# Nanobody variants against a rhodanese-like domain-containing protein

The target was a rhodanese-like domain-containing protein from a Pseudobdellovibrionaceae bacterium.

Target sequence: MTSDFSLREIGGFQFENLIRNRIPFLLFNLGADTKGLFPSYHQGHLERQTIQGSQDEAVIKIREAAAPAEQAIVLLSQDGRSCELVATQLEEAGYTNVYWVKGGMNSLRQEITGG

Starting nanobody, numbered sequentially along the chain: QVQLVESGGGLVQAGGSLRLSCAASGSTSSNHVMGWYRQAPGKERELVAAINKILTAKYADSVKGRFTISRDNAKNTVYLQMNSLKPEDTAVYYCNFRPLITRRGTRTVYNYWGKGTPVTVSS

Structure prediction before any mutation:
């Protein structure tokens, strides 16, 4: 499937790797509950990388954070459904390095915590 | 509008190692995936490894644990470290650059390919 080779949609292992290896990114959280996802050391790092907002606030808030065009941005929602649309809006606004979590927090929490 | 230059192939004994490099130049600012495919004589080209700009990687099952893909975003260069090489790894290895399209466009994937670098693993 072409989307599997695009790697624009990431899974739980890939997301955990961003945190564990301190790969730079911003998380734009579309209302998902991120509490308790990682042990305290990693959870604090996640929280420092996170901007909270609604779908229509994404471009505005990322610009307010002075994110450069090449900034890695990962989108997270509770179920994953609106992330691709928000990614398109960000790409139209000039951001060139945008990804999202497949299946949202529901899938991510299951994969990371084992269920 | 993307040129790919591979290097690092050659002849090596089974159990040995090689490191492939691929530098991309041209229209590389948009989001993309880079990676390596290989083609042995009489076989179809197959994915070996791919990596995105946030360093998330995917591997073929046949190379997991032996091969590592990495990239230097500042140089738009990807590397393939190939360890514990087997005669079955003998192939021409091709660098691949695949720009990502927006959701509103077609989902047609347009690929750029290098000329290939031959790798031969002797028994």
């Amino acid at each position: 499937m072409t989307s599997d080779f695009s790697l624009r949609e990431i899974g739980g292992f890939q997301f955990e790797n961003l945190i564990r290896n301190r790969i730079p990114f911003l998380l734009f959280n579309l209302g998902a509950d991120t509490k308790g996802l990682f042990p305290s050391y990693h959870q604090g790092h996640l929280e420092r990388q996170t901007i909270q907002g609604s779908q229509d606030e994404a471009v505005i808030k990322i610009r307010e954070a002075a994110a450069p065009a090449e900034q890695a941005i990962v989108l997270l929602s509770q179920d994953g459904r609106s992330c691709e649309l928000v990614a398109t809006q960000l790409e139209e606004a000039g951001y060139t390095n945008v990804y999202w979590v497949k299946g949202g927090m529901n899938s991510l929490r299951q994969e990371i915590t084992g269920g | 509008q993307v040129q790919l230059v591979e290097s690092g192939g050659g002849l090596v004994q089974a159990g040995g190692s090689l490191r492939l490099s691929c530098a991309a130049s041209g229209s590389t600012s948009s989001n993309h995936v880079m990676g390596w495919y290989r083609q042995a004589p009489g076989k179809e080209r197959e994915l070996v490894a791919a990596i995105n700009k946030i360093l998330t990687a995917k591997y073929a099952d046949s190379v997991k644990g032996r091969f590592t893909i990495s990239r230097d975003n500042a140089k738009n260069t990807v590397y393939l470290q190939m360890n514990s090489l087997k005669p079955e790894d003998t192939a021409v290895y091709y660098c691949n650059f695949r720009p990502l399209i927006t959701r509103r466009g077609t989902r047609t994937v347009y690929n750029y390919w290098g000329k290939g670098t031959p790798v031969t693993v002797s028994s």

Every structure and every effect on binding described here was predicted by computation, not measured.

## The three CDR loops

Together, V33H in CDR1 and N52M in CDR2 were expected to lower affinity relative to the parent sequence, here the starting nanobody. Binder Val33 had rested against target Ser6 and Leu7, while binder Asn52 had hydrogen-bonded to the Leu7 backbone and contacted target Leu7 and Tyr99. The variant could not be placed reliably. Methionine cannot donate that hydrogen bond, but histidine may also have fitted poorly. The parent sequence was kept.

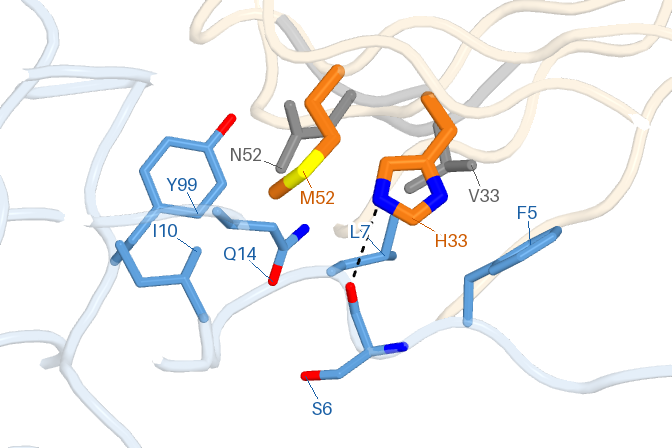
V33H and N52M near target Ser6, Leu7 and Tyr99, with old side chains in gray, new ones in orange and target residues in blue. Here and below, any dashes link polar atoms that lie close in one sampled model; some don't hold up in repeat predictions, and the text doesn't count them.

The form carrying I54D in CDR2 and L100R in CDR3 was predicted to perform worse than the parent sequence and was dropped. Binder Ile54 had lain against target Leu18 and Tyr99, and binder Leu100 against target Ser6 and Arg8. No dependable binding mode emerged. A carboxylate on a hydrophobic surface and an arginine beside another arginine were both plausible causes.

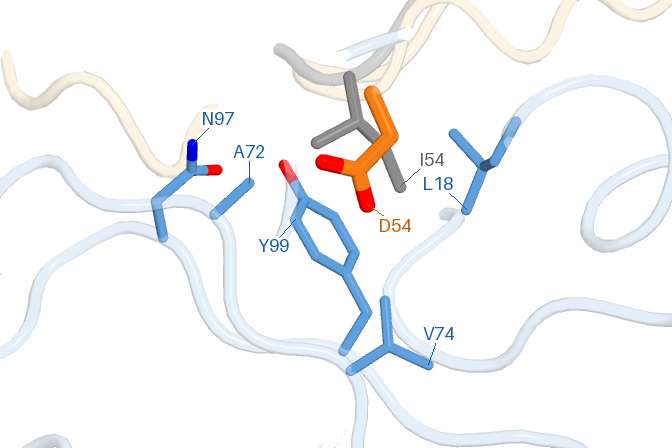
I54D, with the variant laid onto the parent's pose, near target Leu18, Ala72 and Tyr99.

The S29Q variant, altered in CDR1, was modelled as on par with the parent sequence and was not retained. Serine and glutamine alike only grazed target Thr96, so the longer side chain found nothing new to engage.

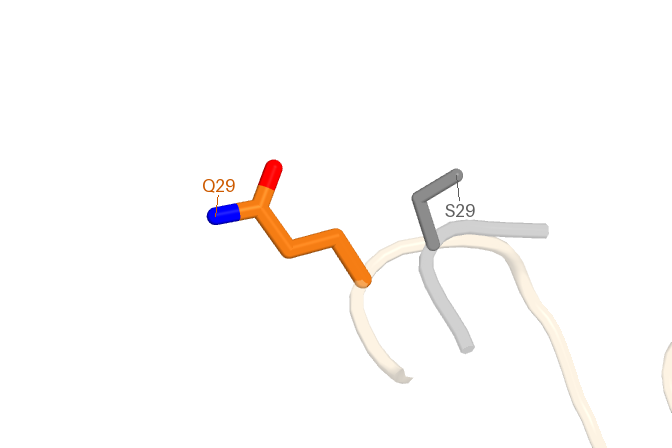
S29Q, with no target residue close enough to be drawn.

## CDR2 and its surroundings

The predicted effect of T56I, in CDR2, was strongly positive. Binder Thr56 had contacted only target Gln14, whereas isoleucine also reached Ile10 and Leu18. Exchanging a hydroxyl for a larger hydrocarbon group probably suited these nonpolar neighbours. The loop also gained hydrogen bonds, from binder Lys53 to the backbone and side chain of target Thr96 and from the backbone of binder Ile54 to target Tyr99. This variant became the parent sequence.

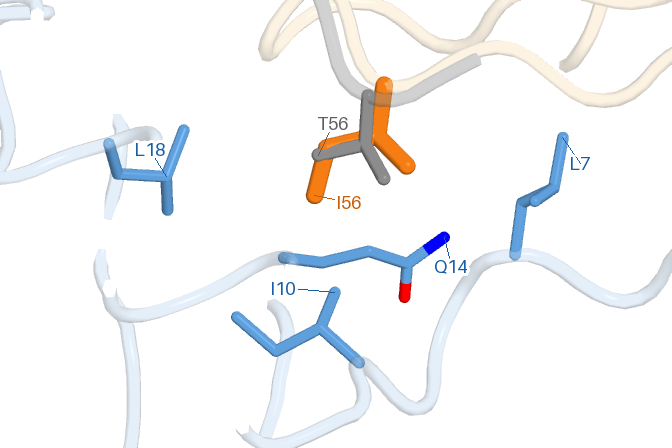
T56I among target Leu7, Ile10, Gln14 and Leu18.

K58R, also in CDR2, was expected to leave affinity essentially intact. Arginine lay against target Phe5 and Leu7 just as lysine had, consistent with their shared length and charge, although binder Ile56 lost touch with target Leu18. Lysine was retained.

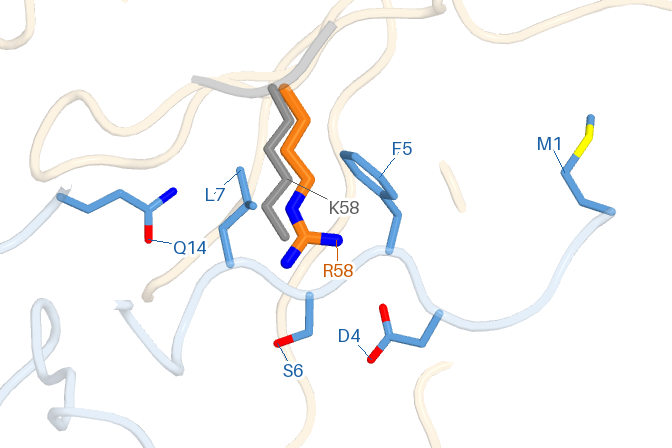
K58R beside target Phe5 and Leu7.

The form combining N52W and K58V in CDR2 had predicted binding comparable to that of the parent sequence, which stayed in place. Binder Trp52 preserved the hydrogen bond to the backbone of target Leu7, presumably through its indole NH, but gave up asparagine's packing against Leu7 and Tyr99. Binder Val58 no longer reached target Phe5 or Leu7, and a backbone hydrogen bond between binder Lys53 and target Tyr99 disappeared. New contacts, from binder Arg98 to target Met1 and binder Leu100 to target Leu7, may have compensated.

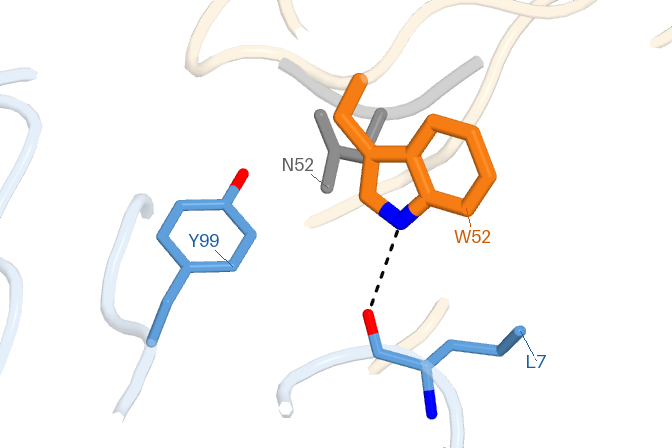
N52W next to target Leu7 and Tyr99.

The variant with K53N and I56F in CDR2 was predicted to bind far worse than the parent sequence and was discarded. Binder Lys53 had hydrogen-bonded to target Thr96 and Tyr99 and leaned on Asn97, while binder Ile56 had covered target Ile10, Gln14 and Leu18. The new complex was too uncertain to interpret. Either the shorter reach of asparagine or the rigid phenyl ring could have been responsible.

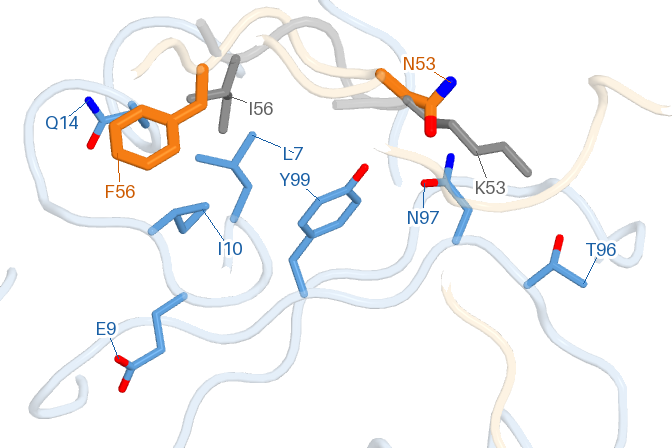
K53N and I56F near target Ile10, Gln14, Thr96, Asn97 and Tyr99.

The computed effect of I56N on binding was negative, so isoleucine stayed. Asparagine kept the contact with target Gln14 and picked up Phe5, but lost Ile10 and Leu18, as might be anticipated for a polar amide. The nanobody shifted: binder Asn31 left target Thr96 and took over the hydrogen bond to the target Leu7 backbone from binder Asn52.

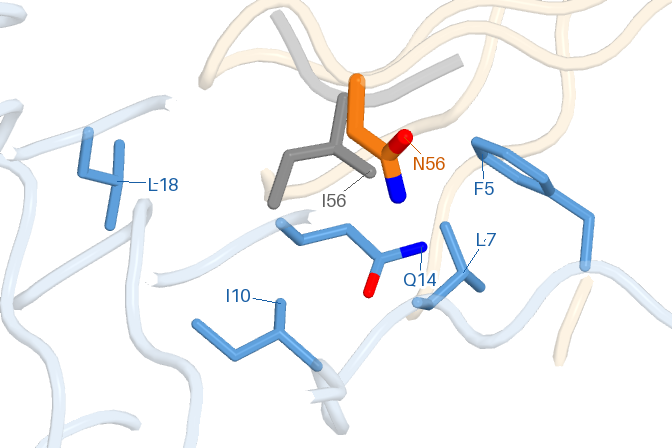
I56N among target Phe5, Ile10, Gln14 and Leu18.

S29Q, now added to the sequence containing T56I, was expected to leave affinity unchanged and was not adopted. In this background, binder residue 29 hydrogen-bonded to target Thr96 through its backbone, which either amino acid could supply.

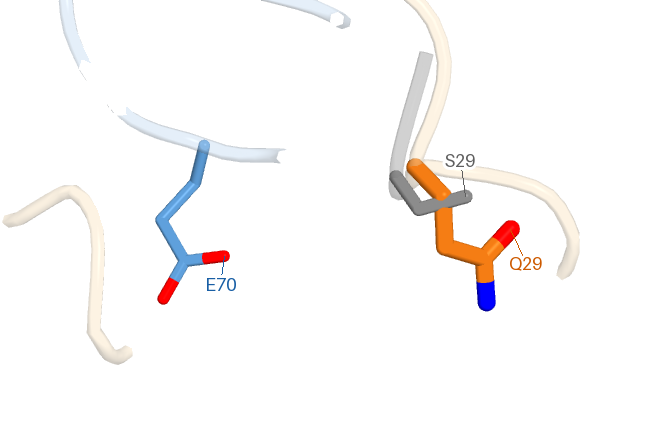
S29Q with target Glu70.

In the predictions, the form with A50V and I56Y in CDR2 fell behind the parent sequence and was set aside. Binder Ala50 had contacted target Phe5, but valine only brushed Leu7. Binder Tyr56 kept target Ile10 and Gln14 and traded Leu18 for Leu7. Although binder Leu55 gained contact with target Ile23, binder Lys53 lost its hydrogen bonds to target Thr96 and Tyr99, suggesting that added bulk at one or both sites had unsettled the loop.

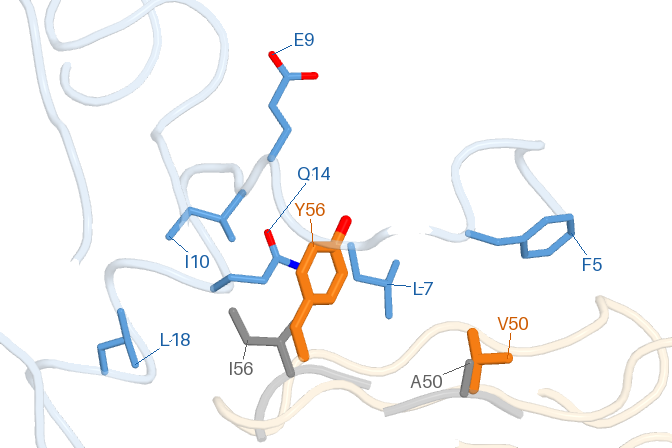
A50V and I56Y near target Phe5, Leu7, Ile10 and Gln14.

## CDR3 and the hydrophobic face of CDR2

The variant pairing Y59P in CDR2 with R103K in CDR3 was predicted to match the parent sequence and was not carried forward. Neither tyrosine nor proline at binder position 59 engaged the target consistently. Binder Arg103 had only skimmed target Thr88 and Glu92, so little was apparently lost when lysine made no lasting contact.

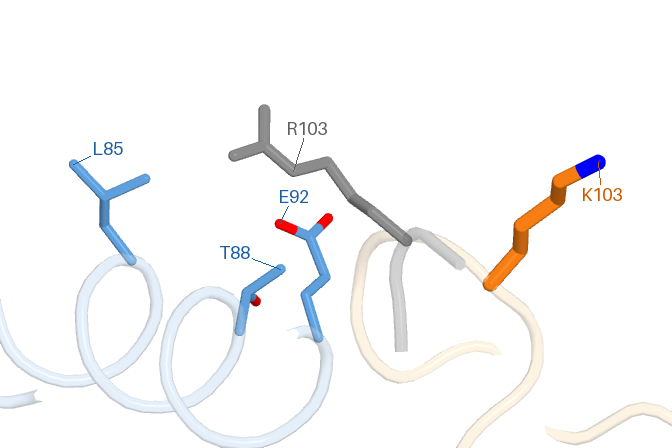
R103K near target Leu85, Thr88 and Glu92.

The joint effect of L100M and R103Y, both in CDR3, was computed to be positive. Binder Met100 kept leucine's contact with target Arg8 but not with Ser6, and binder Tyr103 was only marginally in touch with target Glu92. The gains lay nearby: the backbone of binder Gly105 hydrogen-bonded to target Glu92, and binder Arg107 to target Thr88, although Arg107 also approached the like-charged target Arg8. Better seating of CDR3 may have outweighed the loss of contacts between binder Asn31, Ala50 and Ile56 and target Tyr99, Phe5 and Leu18, respectively. Both replacements entered the parent sequence.

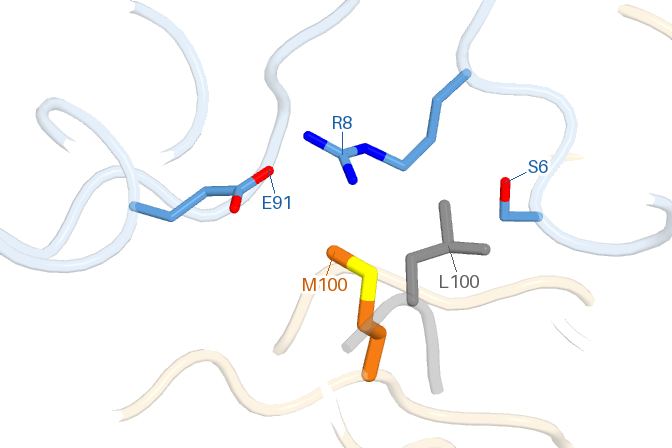
L100M beside target Ser6, Arg8 and Glu91.

I56L in CDR2 was expected to preserve affinity. Leucine contacted target Ile10 and Gln14, as isoleucine did, and regained Leu18 without clear benefit. The site thus seemed to accept either branched aliphatic isomer, and isoleucine was kept.

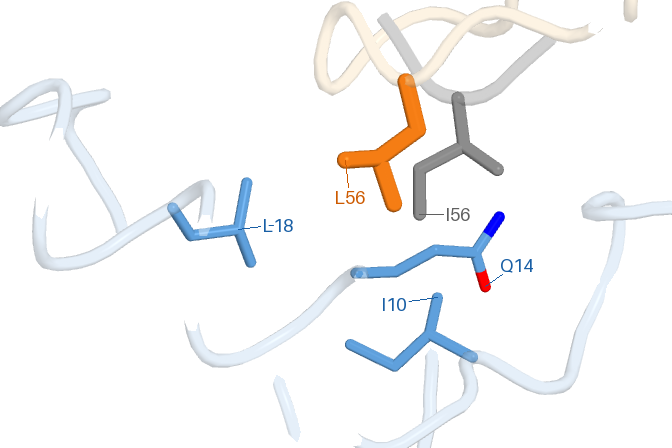
I56L against target Ile10, Gln14 and Leu18.

The I54F form, altered in CDR2, performed far worse than the parent sequence in the predictions and was rejected. Phenylalanine kept the contacts of binder Ile54 with target Leu18, Ala72 and Tyr99, including the backbone hydrogen bond to Tyr99, and added Ile10, Ile23, Phe25 and Val74. These contacts did not explain the result, though the ring may have crowded a pocket better sized for isoleucine.

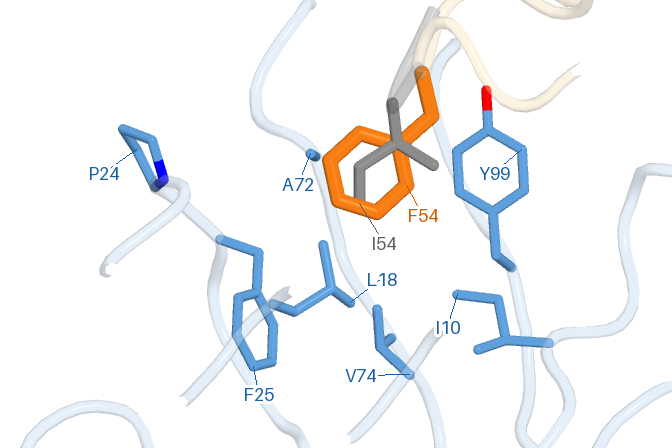
I54F among target Ile10, Leu18, Phe25, Ala72, Val74 and Tyr99.

The Y103N variant, altered in CDR3, was modelled as a weaker binder than the parent sequence, so tyrosine remained. Asparagine lost the faint contact with target Glu92, while binder Asn31 and Ile56 recovered their interactions with target Tyr99 and Leu18, respectively. These small changes offered no clear explanation, and the tyrosine may have acted through the shape of the loop.

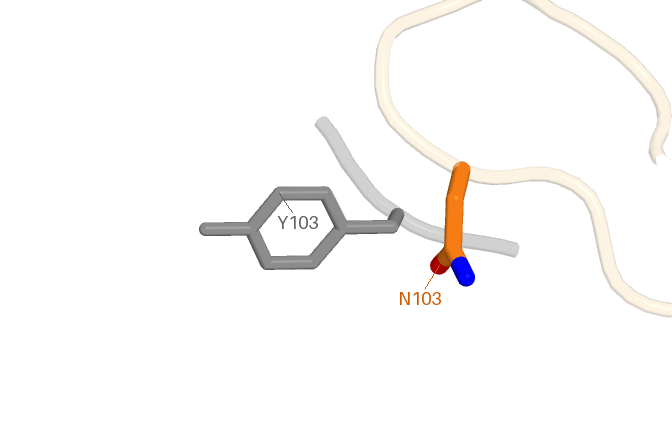
Y103N, with the parent laid onto the variant's pose and no target residue close enough to be drawn.

## Hydrogen-bonding sites across the interface

The predicted effect of N52I, in CDR2, was strongly negative, and asparagine was retained. Binder Asn52 had contacted target Leu7 and Tyr99 and hydrogen-bonded to the Leu7 backbone; with isoleucine, no credible complex was obtained. Isoleucine, like methionine, lacks the side-chain donor shared by asparagine and tryptophan, which suggested that this bond mattered more than side-chain size.

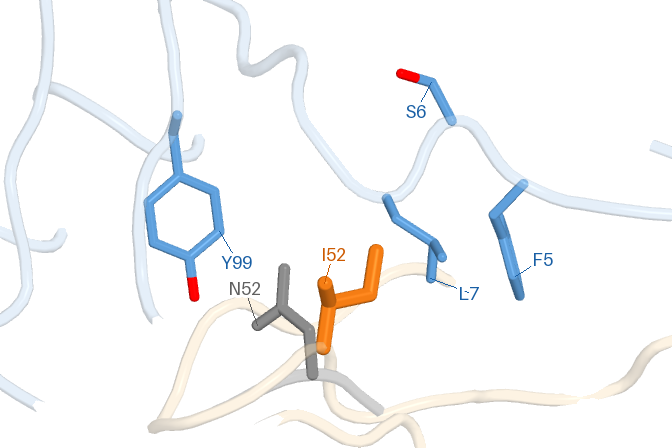
N52I near target Phe5, Ser6, Leu7 and Tyr99.

I56R in CDR2 together with G105I in CDR3 was expected to lower affinity sharply, and neither was kept. The nanobody adopted a different pose. Binder Arg56 made no stable contact in place of those with target Ile10 and Gln14, and binder Ile105 lost glycine's backbone hydrogen bond to target Glu92, only glancing off Asn97 and Tyr99. A charge at a largely nonpolar site, a stiffened loop, or both may have caused the move.

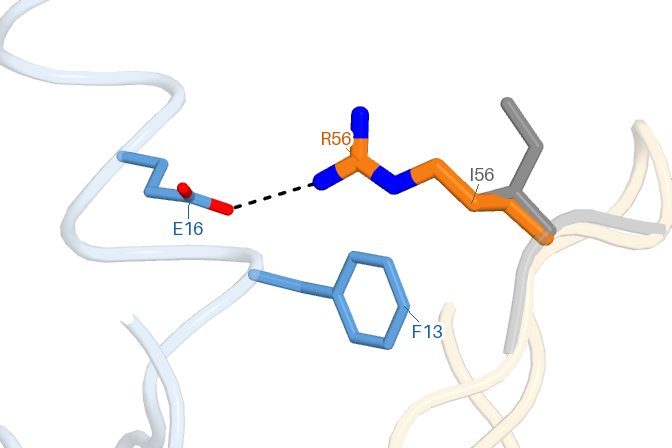
I56R, with the parent laid onto the variant's pose, near target Phe13 and Glu16.

The form with N31S in CDR1 and M100W in CDR3 was predicted to perform far better than the parent sequence. Binder Ser31 stayed against target Thr96 and hydrogen-bonded to its backbone, replacing the backbone-to-backbone bond of Asn31. Where binder Met100 had touched only target Arg8, tryptophan spanned Ser6, Arg8 and Glu91 and hydrogen-bonded to Glu91. An indole offers both a broad face for arginine and a donor for glutamate, although its contribution was not separated from that of serine. Binder Thr102 gained contact with target Thr88, while binder Arg107 lost its hydrogen bond to Thr88 and a salt bridge to target Glu91. Both replacements were kept.

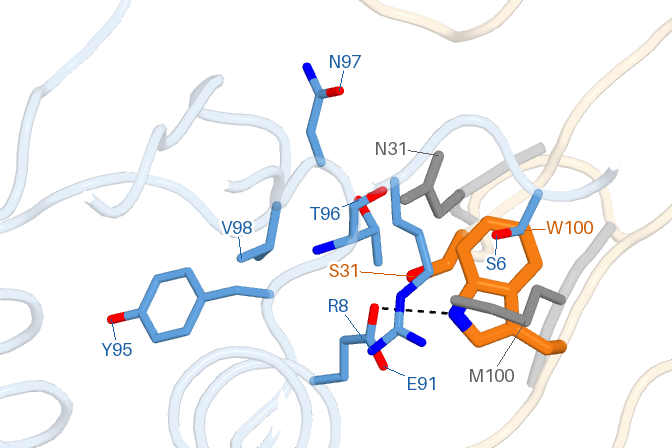
N31S and M100W near target Ser6, Arg8, Glu91 and Thr96.

## What the predictions favored at this target

The best design carried N31S, T56I, L100W and R103Y. It had a confidently modelled interface and was predicted to bind far better than the starting nanobody.

Final sequence: QVQLVESGGGLVQAGGSLRLSCAASGSTSSSHVMGWYRQAPGKERELVAAINKILIAKYADSVKGRFTISRDNAKNTVYLQMNSLKPEDTAVYYCNFRPWITYRGTRTVYNYWGKGTPVTVSS

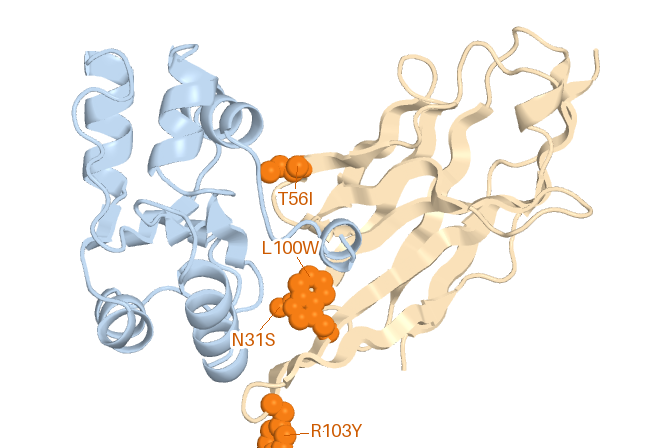
The final complex, with the target in pale blue, the binder in pale orange and side chains that differ from the start as orange spheres.

In CDR2, the predictions favored branched aliphatic side chains: isoleucine at binder position 54 against target Leu18, Ala72 and Tyr99, and isoleucine or leucine at 56 against target Ile10 and Gln14. They also favored a hydrogen-bond donor at binder position 52 for the target Leu7 backbone. Binder Lys53 and Ser31 held target Thr96, while binder Leu47 and Arg98, neither of them varied, covered target Phe5.

In CDR3, the preferred combination placed tryptophan at binder position 100 against target Arg8 and Glu91, with tyrosine at 103 and the backbone around Gly105 bonded to target Glu92. The evidence for Ser31 and Trp100 came only from their joint introduction. Binder positions 29, 58 and 59 tolerated the replacements tried.

The predictions argued against isoleucine at binder position 52, phenylalanine at 54, and asparagine at 56 or 103. Charges at 54 or 56 and aromatic rings at 56 also fared poorly, though only in paired replacements. Additional hydrophobic contact alone did not reliably improve predicted binding.